# Side-chain swaps in a minibinder against valosin containing protein lysine methyltransferase

The target is valosin containing protein lysine methyltransferase. Its binding site consists largely of loops and combines a hydrophobic, aromatic patch with a stretch offering exposed backbone, charged side chains and a methionine.

Target sequence: MAGFVRELERRAGPALRLEQRAAGGVGSVVWDAALVLAKFLETGACPLARRHVLELGAGTGAVGIMAATLGANVTVTDLEELQELLMVNIENNKHLVTGSVRAKVLKWGEDVTEFQPPPDYILMADCIYYEESLEPLLKTLKDLTGPDTCVLCCYEQRTMGKNPEIERKYFELLQRDFELETIPLDKHDEEYRSEDIHILNIHRKSTDKQEMQGGCQKEFQCPDPAIHE

Starting minibinder, 79 residues: MKKTLYIKAEGMNVTVKADDEGNFELTMDDPEDPELGAQFEKDLEFNIFVYFGFKKESGETLEEYILDMYDVEIEVEEE

Here is the predicted structure of the unmutated complex.
Amino acid sequence: MAGFVRELERRAGPALRLEQRAAGGVGSVVWDAALVLAKFLETGACPLARRHVLELGAGTGAVGIMAATLGANVTVTDLEELQELLMVNIENNKHLVTGSVRAKVLKWGEDVTEFQPPPDYILMADCIYYEESLEPLLKTLKDLTGPDTCVLCCYEQRTMGKNPEIERKYFELLQRDFELETIPLDKHDEEYRSEDIHILNIHRKSTDKQEMQGGCQKEFQCPDPAIHE
Amino acid sequence: MKKTLYIKAEGMNVTVKADDEGNFELTMDDPEDPELGAQFEKDLEFNIFVYFGFKKESGETLEEYILDMYDVEIEVEEE
């Protein structure tokens, strides 16, 4: 049973230490997409300090806990059976958190009233793999997002078996209600780049962008390291 | 109950030892194309975790799930 702790290096300070469960299913292990997204957040591309962040399919909590070490107020969510693991990982890394982090149950497709108002960011790492979850996940995204919510979706492209078809179906469904923008690989953390792992910035479709006289309204914005808020 | 799946794909032979509690061990036999073998091994490992996370409660067996996901041959040995 050796090697159940995964360390995730941080640019400043001690590594995150994430417990994993050999027999806990897909949510119990730290996957490469979670590492890539967590390191992307650490680049500073996303202004996270004091922002409200919700993670879908948090698994071990690696991404959401990283966001909380960057000053965000985070709710990590997954199924009931992942709550103990999330709580352990939150507690074990609590001393590194500068924002806040808590764990909550959220089953995709179900009521999201307790998560209102819409967060500033929704984080998703490797959530696109199980065909029967695709429609519920889409419903959850539609119910959770507001006009200013930025969804960051990181996934590993899997080319074998039925995986490409599952992925294609999901993005076709998603594009009905959302606009998708690929974050270029050269914006990823230099040490955690992979041509097979993609980060998408996803936001609700806008019917119009209004030009502002006097500058009171903001254009819809995606996280980008070159953009200051 | 423990079982062993002998999975044969073109140029690749994979052994999966699994129990009823979701523990498993995956071993790739010397693949003809190492890069393709590594990709399949990683992909298969992920999907076995998906099975234990979502499919085992449905009554679907691990081998049935893998056969649905991939074009492979599987021989099952129960202990």

The binder's first helix lies against target V26, W31, Y129 and Y130 and, together with its second helix, engages the target stretch from E156 to I166. All structures and binding effects described here are computed, not measured.

## 1. G53->L

Binder G53, in the first helix, only grazes target G25 and V26. The calculation disfavors leucine here. L53 rests on V26, but binder F46 and V50 lose contact with that residue, and binder F49 loses its backbone hydrogen bond to it. The added bulk probably holds the helix away from the target.

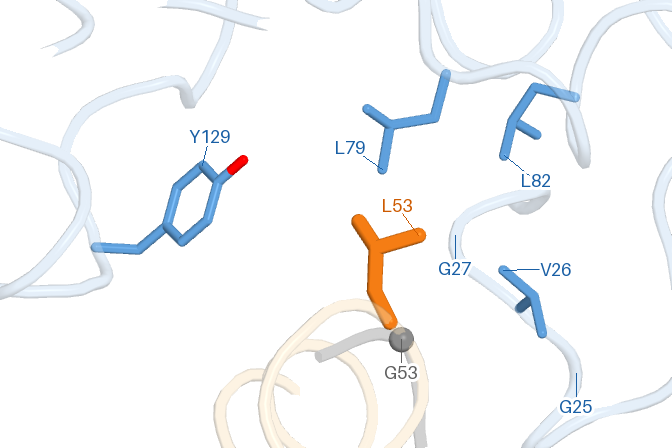
G53->L, with the old side chain in gray, the new one in orange and target residues including G25, V26 and Y129 in blue. These views use one predicted model apiece and draw its polar contacts as dashes; a bond that most other predictions lack is treated as absent in the text.

## 2. F40->M + V50->F + M69->W

In the binder's first helix, F40 touches target M160, and V50 touches target V26 and Y129. M69, in the second helix, contacts target K162 and I166. This design is strongly disfavored. It yields no reliable model of the complex, so crowding by the larger rings is only a possible explanation.

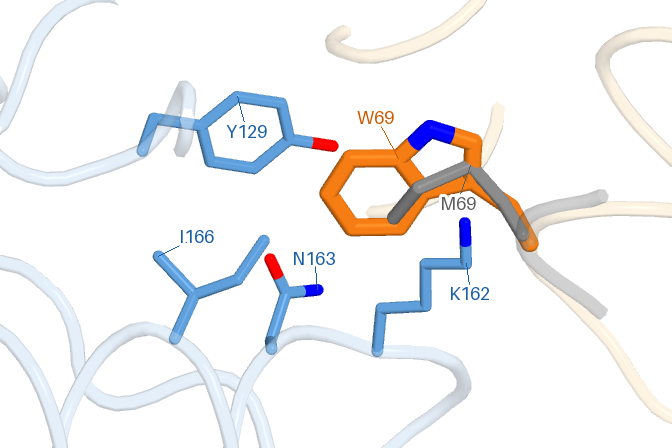
M69->W beside target Y129, K162, N163 and I166.

## 3. Y70->F

Binder loop residue Y70 lies against target M160 and G161. Removing its hydroxyl is favored by the calculation, and this becomes the best design so far. F70 keeps the same partners, while binder D43 gains contact with M160 and a hydrogen bond to the target T159 backbone. Binder K42 loses its salt bridge to target D32. A less polar ring may settle more easily beside the methionine.

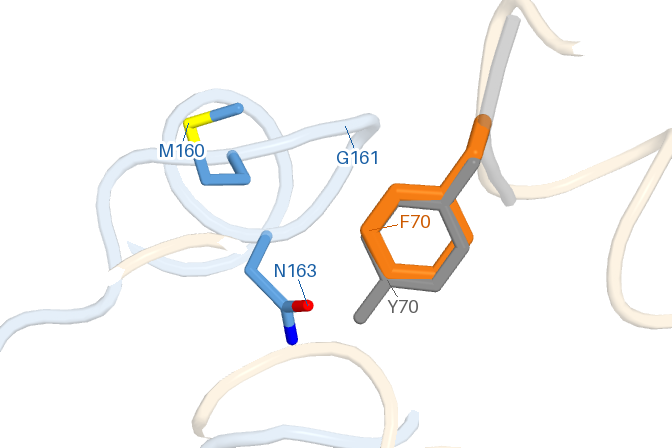
Y70->F beside target M160, G161 and N163.

## 4. E21->L

E21, in a binder loop, brushes target A23. The calculation is essentially indifferent to the swap, which is not kept. Leucine makes the same marginal contact, suggesting that it is too peripheral for its hydrophobicity to count.

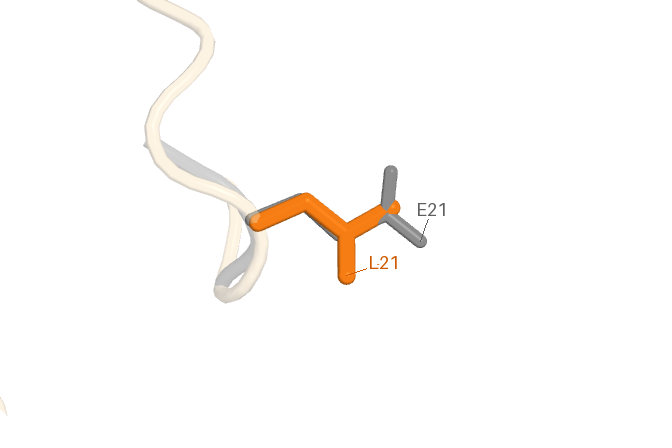
E21->L, with no target residue near enough to draw.

## 5. M69->E

Binder M69 rests on target K162, and their backbones share a hydrogen bond. Glutamate is strongly disfavored. Those interactions persist, so the contacts do not explain the result. One possibility is that stripping water from the carboxylate costs more than the nearby lysine repays.

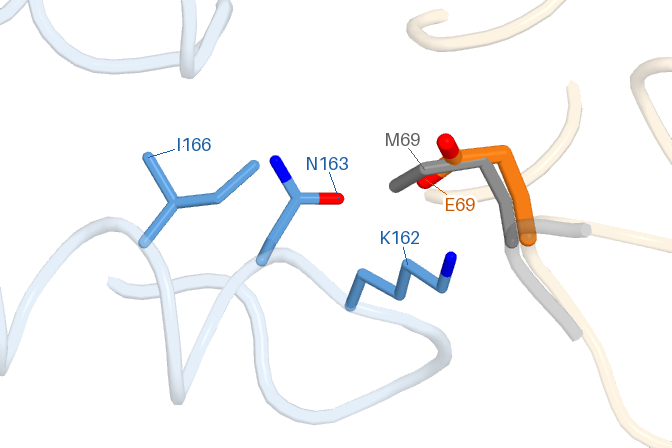
M69->E near target K162, N163 and I166.

## 6. D43->E + F46->S + F70->I

On the binder's first helix, D43 hydrogen-bonds to the backbone of target T159 and M160, and F46 sits among target V26, W31, Y129 and R158. Binder F70 covers target M160 and G161. The calculation strongly disfavors the combination and cannot place the binder with confidence. Loss of either ring or lengthening of the acid could be responsible.

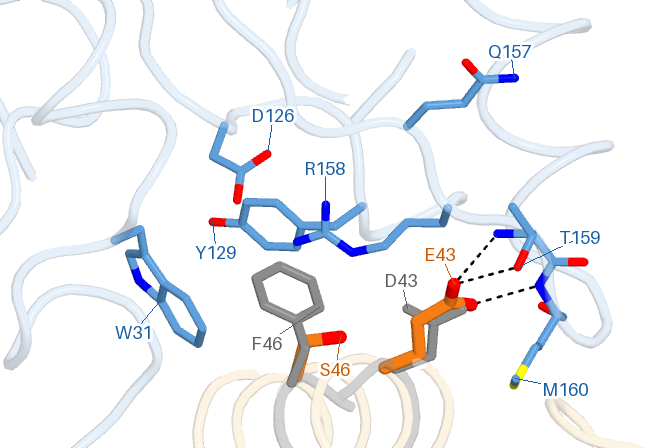
D43->E + F46->S with target residues including W31, Y129, R158, T159 and M160.

## 7. V50->Y

Binder V50 fits against target V26 and Y129. Tyrosine in its place is heavily disfavored. Y50 retains these contacts and reaches target Y130, but binder F54 leaves Y129 and Y130 for target L79. The large ring appears to gain its contact by displacing a neighbor.

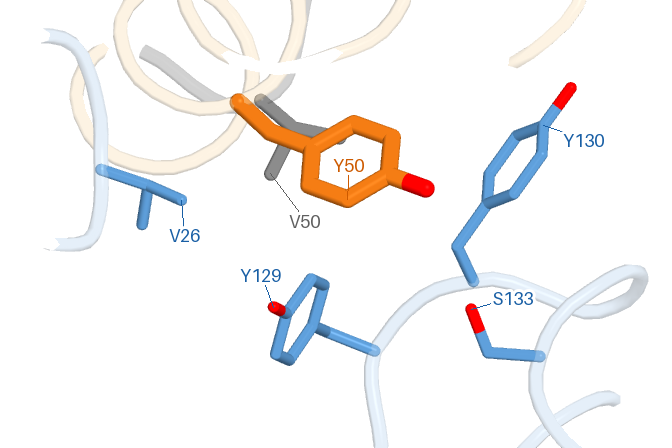
V50->Y among target V26, Y129, Y130 and S133.

## 8. N13->K + N23->Y + F54->I

Binder N13, in the second strand, has no lasting target contact, and N23, in the third, skims target A23. F54, in the first helix, touches target V26, Y129 and Y130. The design is favored, and all three swaps join F70 in the best design so far.

Y23 lies on target A22 and A23, I54 keeps only Y130, and K13 stays off the interface. Binder K55 loses its salt bridge to target E132. Covering the alanines with a ring is a plausible benefit, although no swap is tested alone.

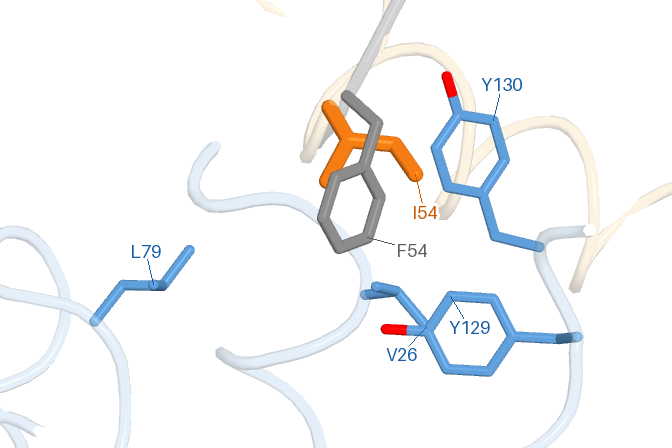
F54->I beside target V26, L79, Y129 and Y130.

## 9. Y23->I + Q39->N + V50->Y

Binder Y23 covers target A22 and A23. In the first helix, Q39 meets target M160, and V50 meets target V26 and Y129. These swaps are strongly disfavored. I23 retains only A23, N39 trades M160 for a glancing contact with target T159, and Y50 again reaches target Y130. Design 7 suggests that Y50 could account for much of the penalty, and reduced packing at the other positions may add to it.

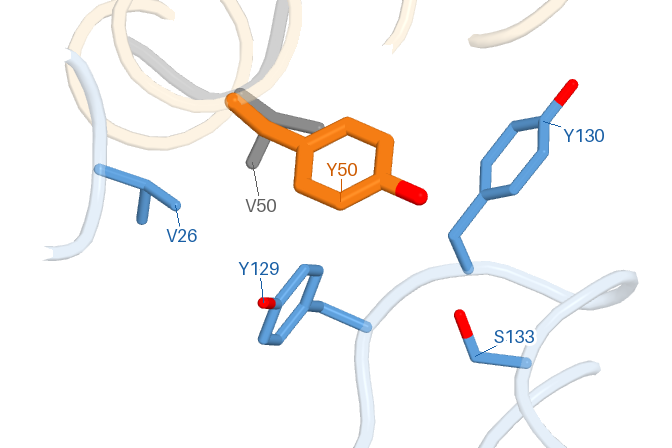
V50->Y with target V26, Y129, Y130 and S133.

## 10. F40->R + I54->R + F70->Y

Binder F40 and F70 both contact target M160, while binder I54 contacts target Y130. The calculation disfavors this design. The new residues keep those partners, and R54 adds a hydrogen bond to Y130. Although binder M12 gains contact with M160, binder L36 and Q39 lose theirs. Binder D43 gives up its hydrogen bond to the M160 backbone and approaches the like-charged target E156. Added polarity around the methionine may be the cause, consistent with design 3.

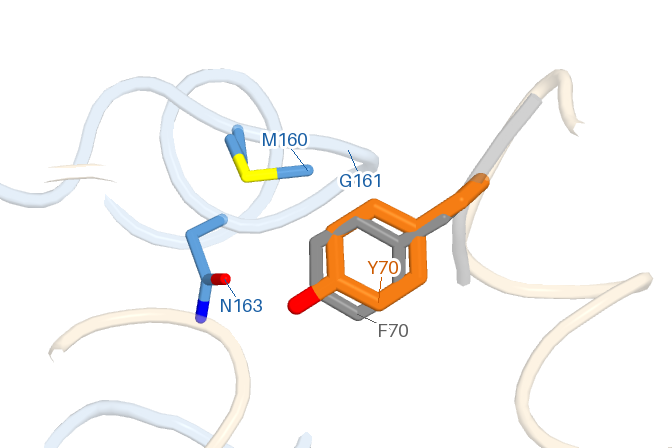
F70->Y next to target M160, G161 and N163.

## 11. E21->I + D43->N + F46->A

Binder E21 grazes target A23, D43 bonds to the backbone of target T159 and M160, and F46 contacts target V26, W31, Y129 and R158. The set is disfavored by a wide margin. I21 remains peripheral, N43 loses the hydrogen bonds, and A46 reaches only W31. A neutral amide probably accepts backbone hydrogen bonds less well than a carboxylate, and alanine likely leaves a cavity, but the effects are not separated.

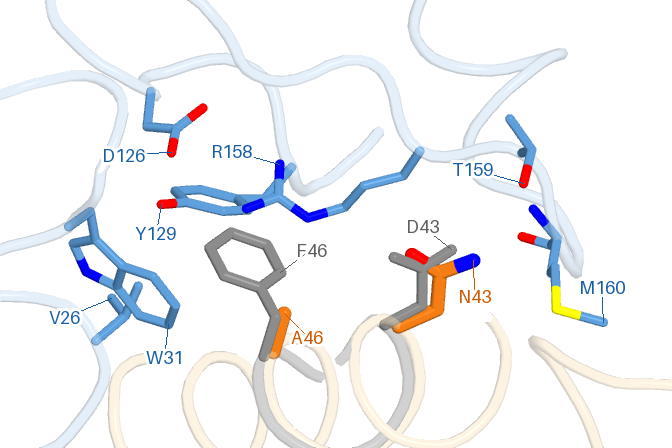
D43->N + F46->A with target residues including V26, W31, Y129, R158, T159 and M160.

## 12. F49->L + D68->Y + M69->W

Binder F49, in the first helix, contacts target G25, V26, V29 and W31. In the second helix, D68 and M69 hydrogen-bond through their backbones to target K162, with which D68 also forms a salt bridge. The calculation strongly disfavors the swaps. No dependable binding arrangement emerges, as in design 2, which shares M69->W. That casts suspicion on tryptophan without isolating it.

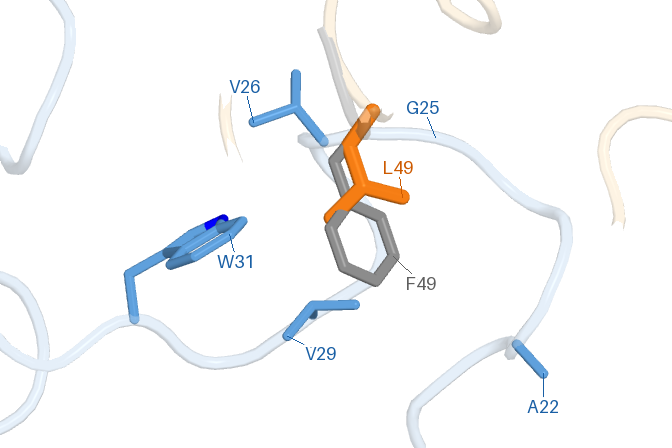
F49->L near target A22, G25, V26, V29 and W31.

## 13. F46->L

The ring of binder F46 spans target V26, W31, Y129 and R158. Leucine is disfavored. L46 and binder V50 both lose V26, and the backbone hydrogen bond from binder F49 to V26 disappears. New polar contacts, including a salt bridge between binder D43 and target R158, apparently do not compensate. Leucine seems too small to bridge the site.

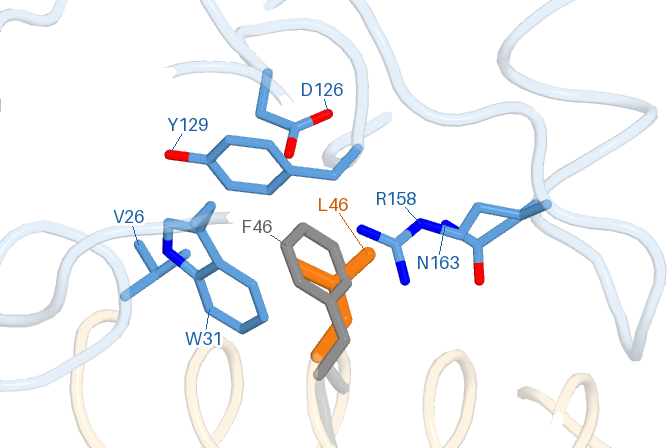
F46->L among target residues including V26, W31, Y129 and R158.

## 14. E45->F + F49->M + S58->I

Binder E45, in the first helix, and S58, in the following loop, have no persistent target contacts. Binder F49 lies on target G25, V26, V29 and W31. The calculation favors this design, making it the best design so far.

F45 now meets target W31, I58 meets target Y130, and M49 preserves the contacts of F49. Binder E57 gains a salt bridge to target K107, binder M69 regains target I166, and binder D68 loses its salt bridge to target K162. Broader hydrophobic coverage of the target's rings is a likely reason, though the credit belongs to the set.

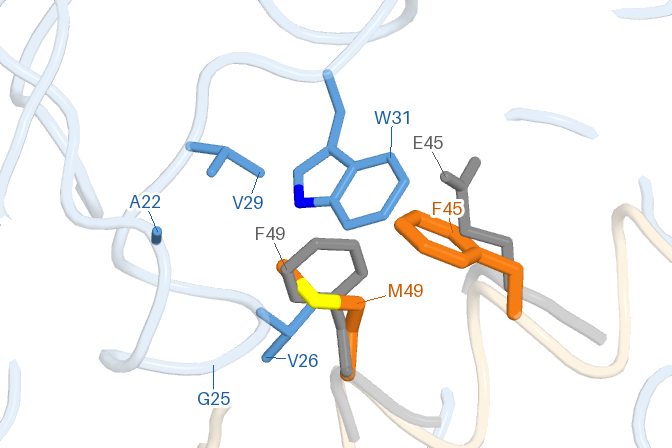
E45->F + F49->M beside target A22, G25, V26, V29 and W31.

## 15. M28->Q

Binder M28, in the third strand, makes no stable contact with the target. The swap is disfavored by the calculation. Q28 also stays off the interface, while binder E57 loses its salt bridge to target K107 and binder D68 recovers its bridge to target K162. Direct contacts offer no explanation, but glutamine may disturb the binder's internal packing.

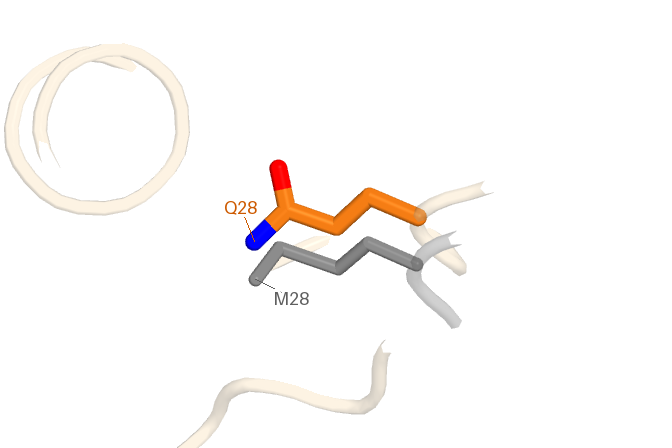
M28->Q, with no target residue within drawing range.

## Final design and interface preferences

Design 14 is the best overall. It carries N13->K + N23->Y + E45->F + F49->M + F54->I + S58->I + Y70->F, is strongly favored over the start and has a confidently predicted interface.

Final sequence: MKKTLYIKAEGMKVTVKADDEGYFELTMDDPEDPELGAQFEKDLFFNIMVYFGIKKEIGETLEEYILDMFDVEIEVEEE

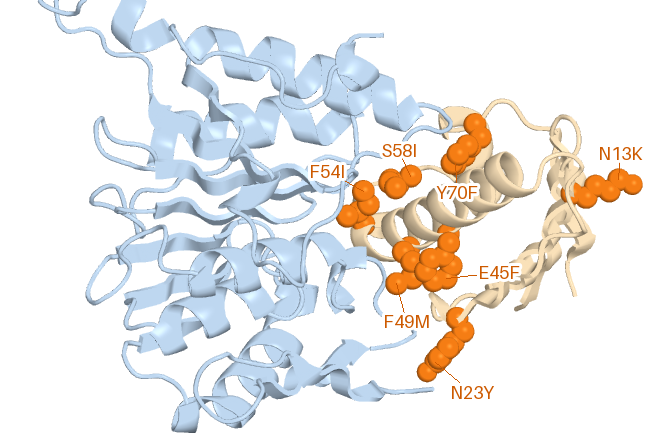
The final complex, with the target in pale blue, the binder in pale orange and side chains that differ from the start as orange spheres.

The predictions favor a binder helix lying close against target V26, with phenylalanine at 46, compact valine at 50 and glycine at 53. Methionine or phenylalanine at 49 covers target V29 and W31 while its backbone bonds to V26. Around target M160, they favor binder D43 for backbone hydrogen bonding and nonpolar rings at 40 and 70, with binder M69 against target K162. At the edges, aromatic residues at binder positions 23 and 45 and isoleucines at 54 and 58 are favored, though only as parts of combinations.

The predictions argue against extra bulk at binder positions 50 and 53, a smaller side chain at 46, glutamate at 69, a ring hydroxyl at 70 and glutamine at 28. Replacing D43 or placing tryptophan at 69 also appears unfavorable, on the weaker evidence of combined swaps.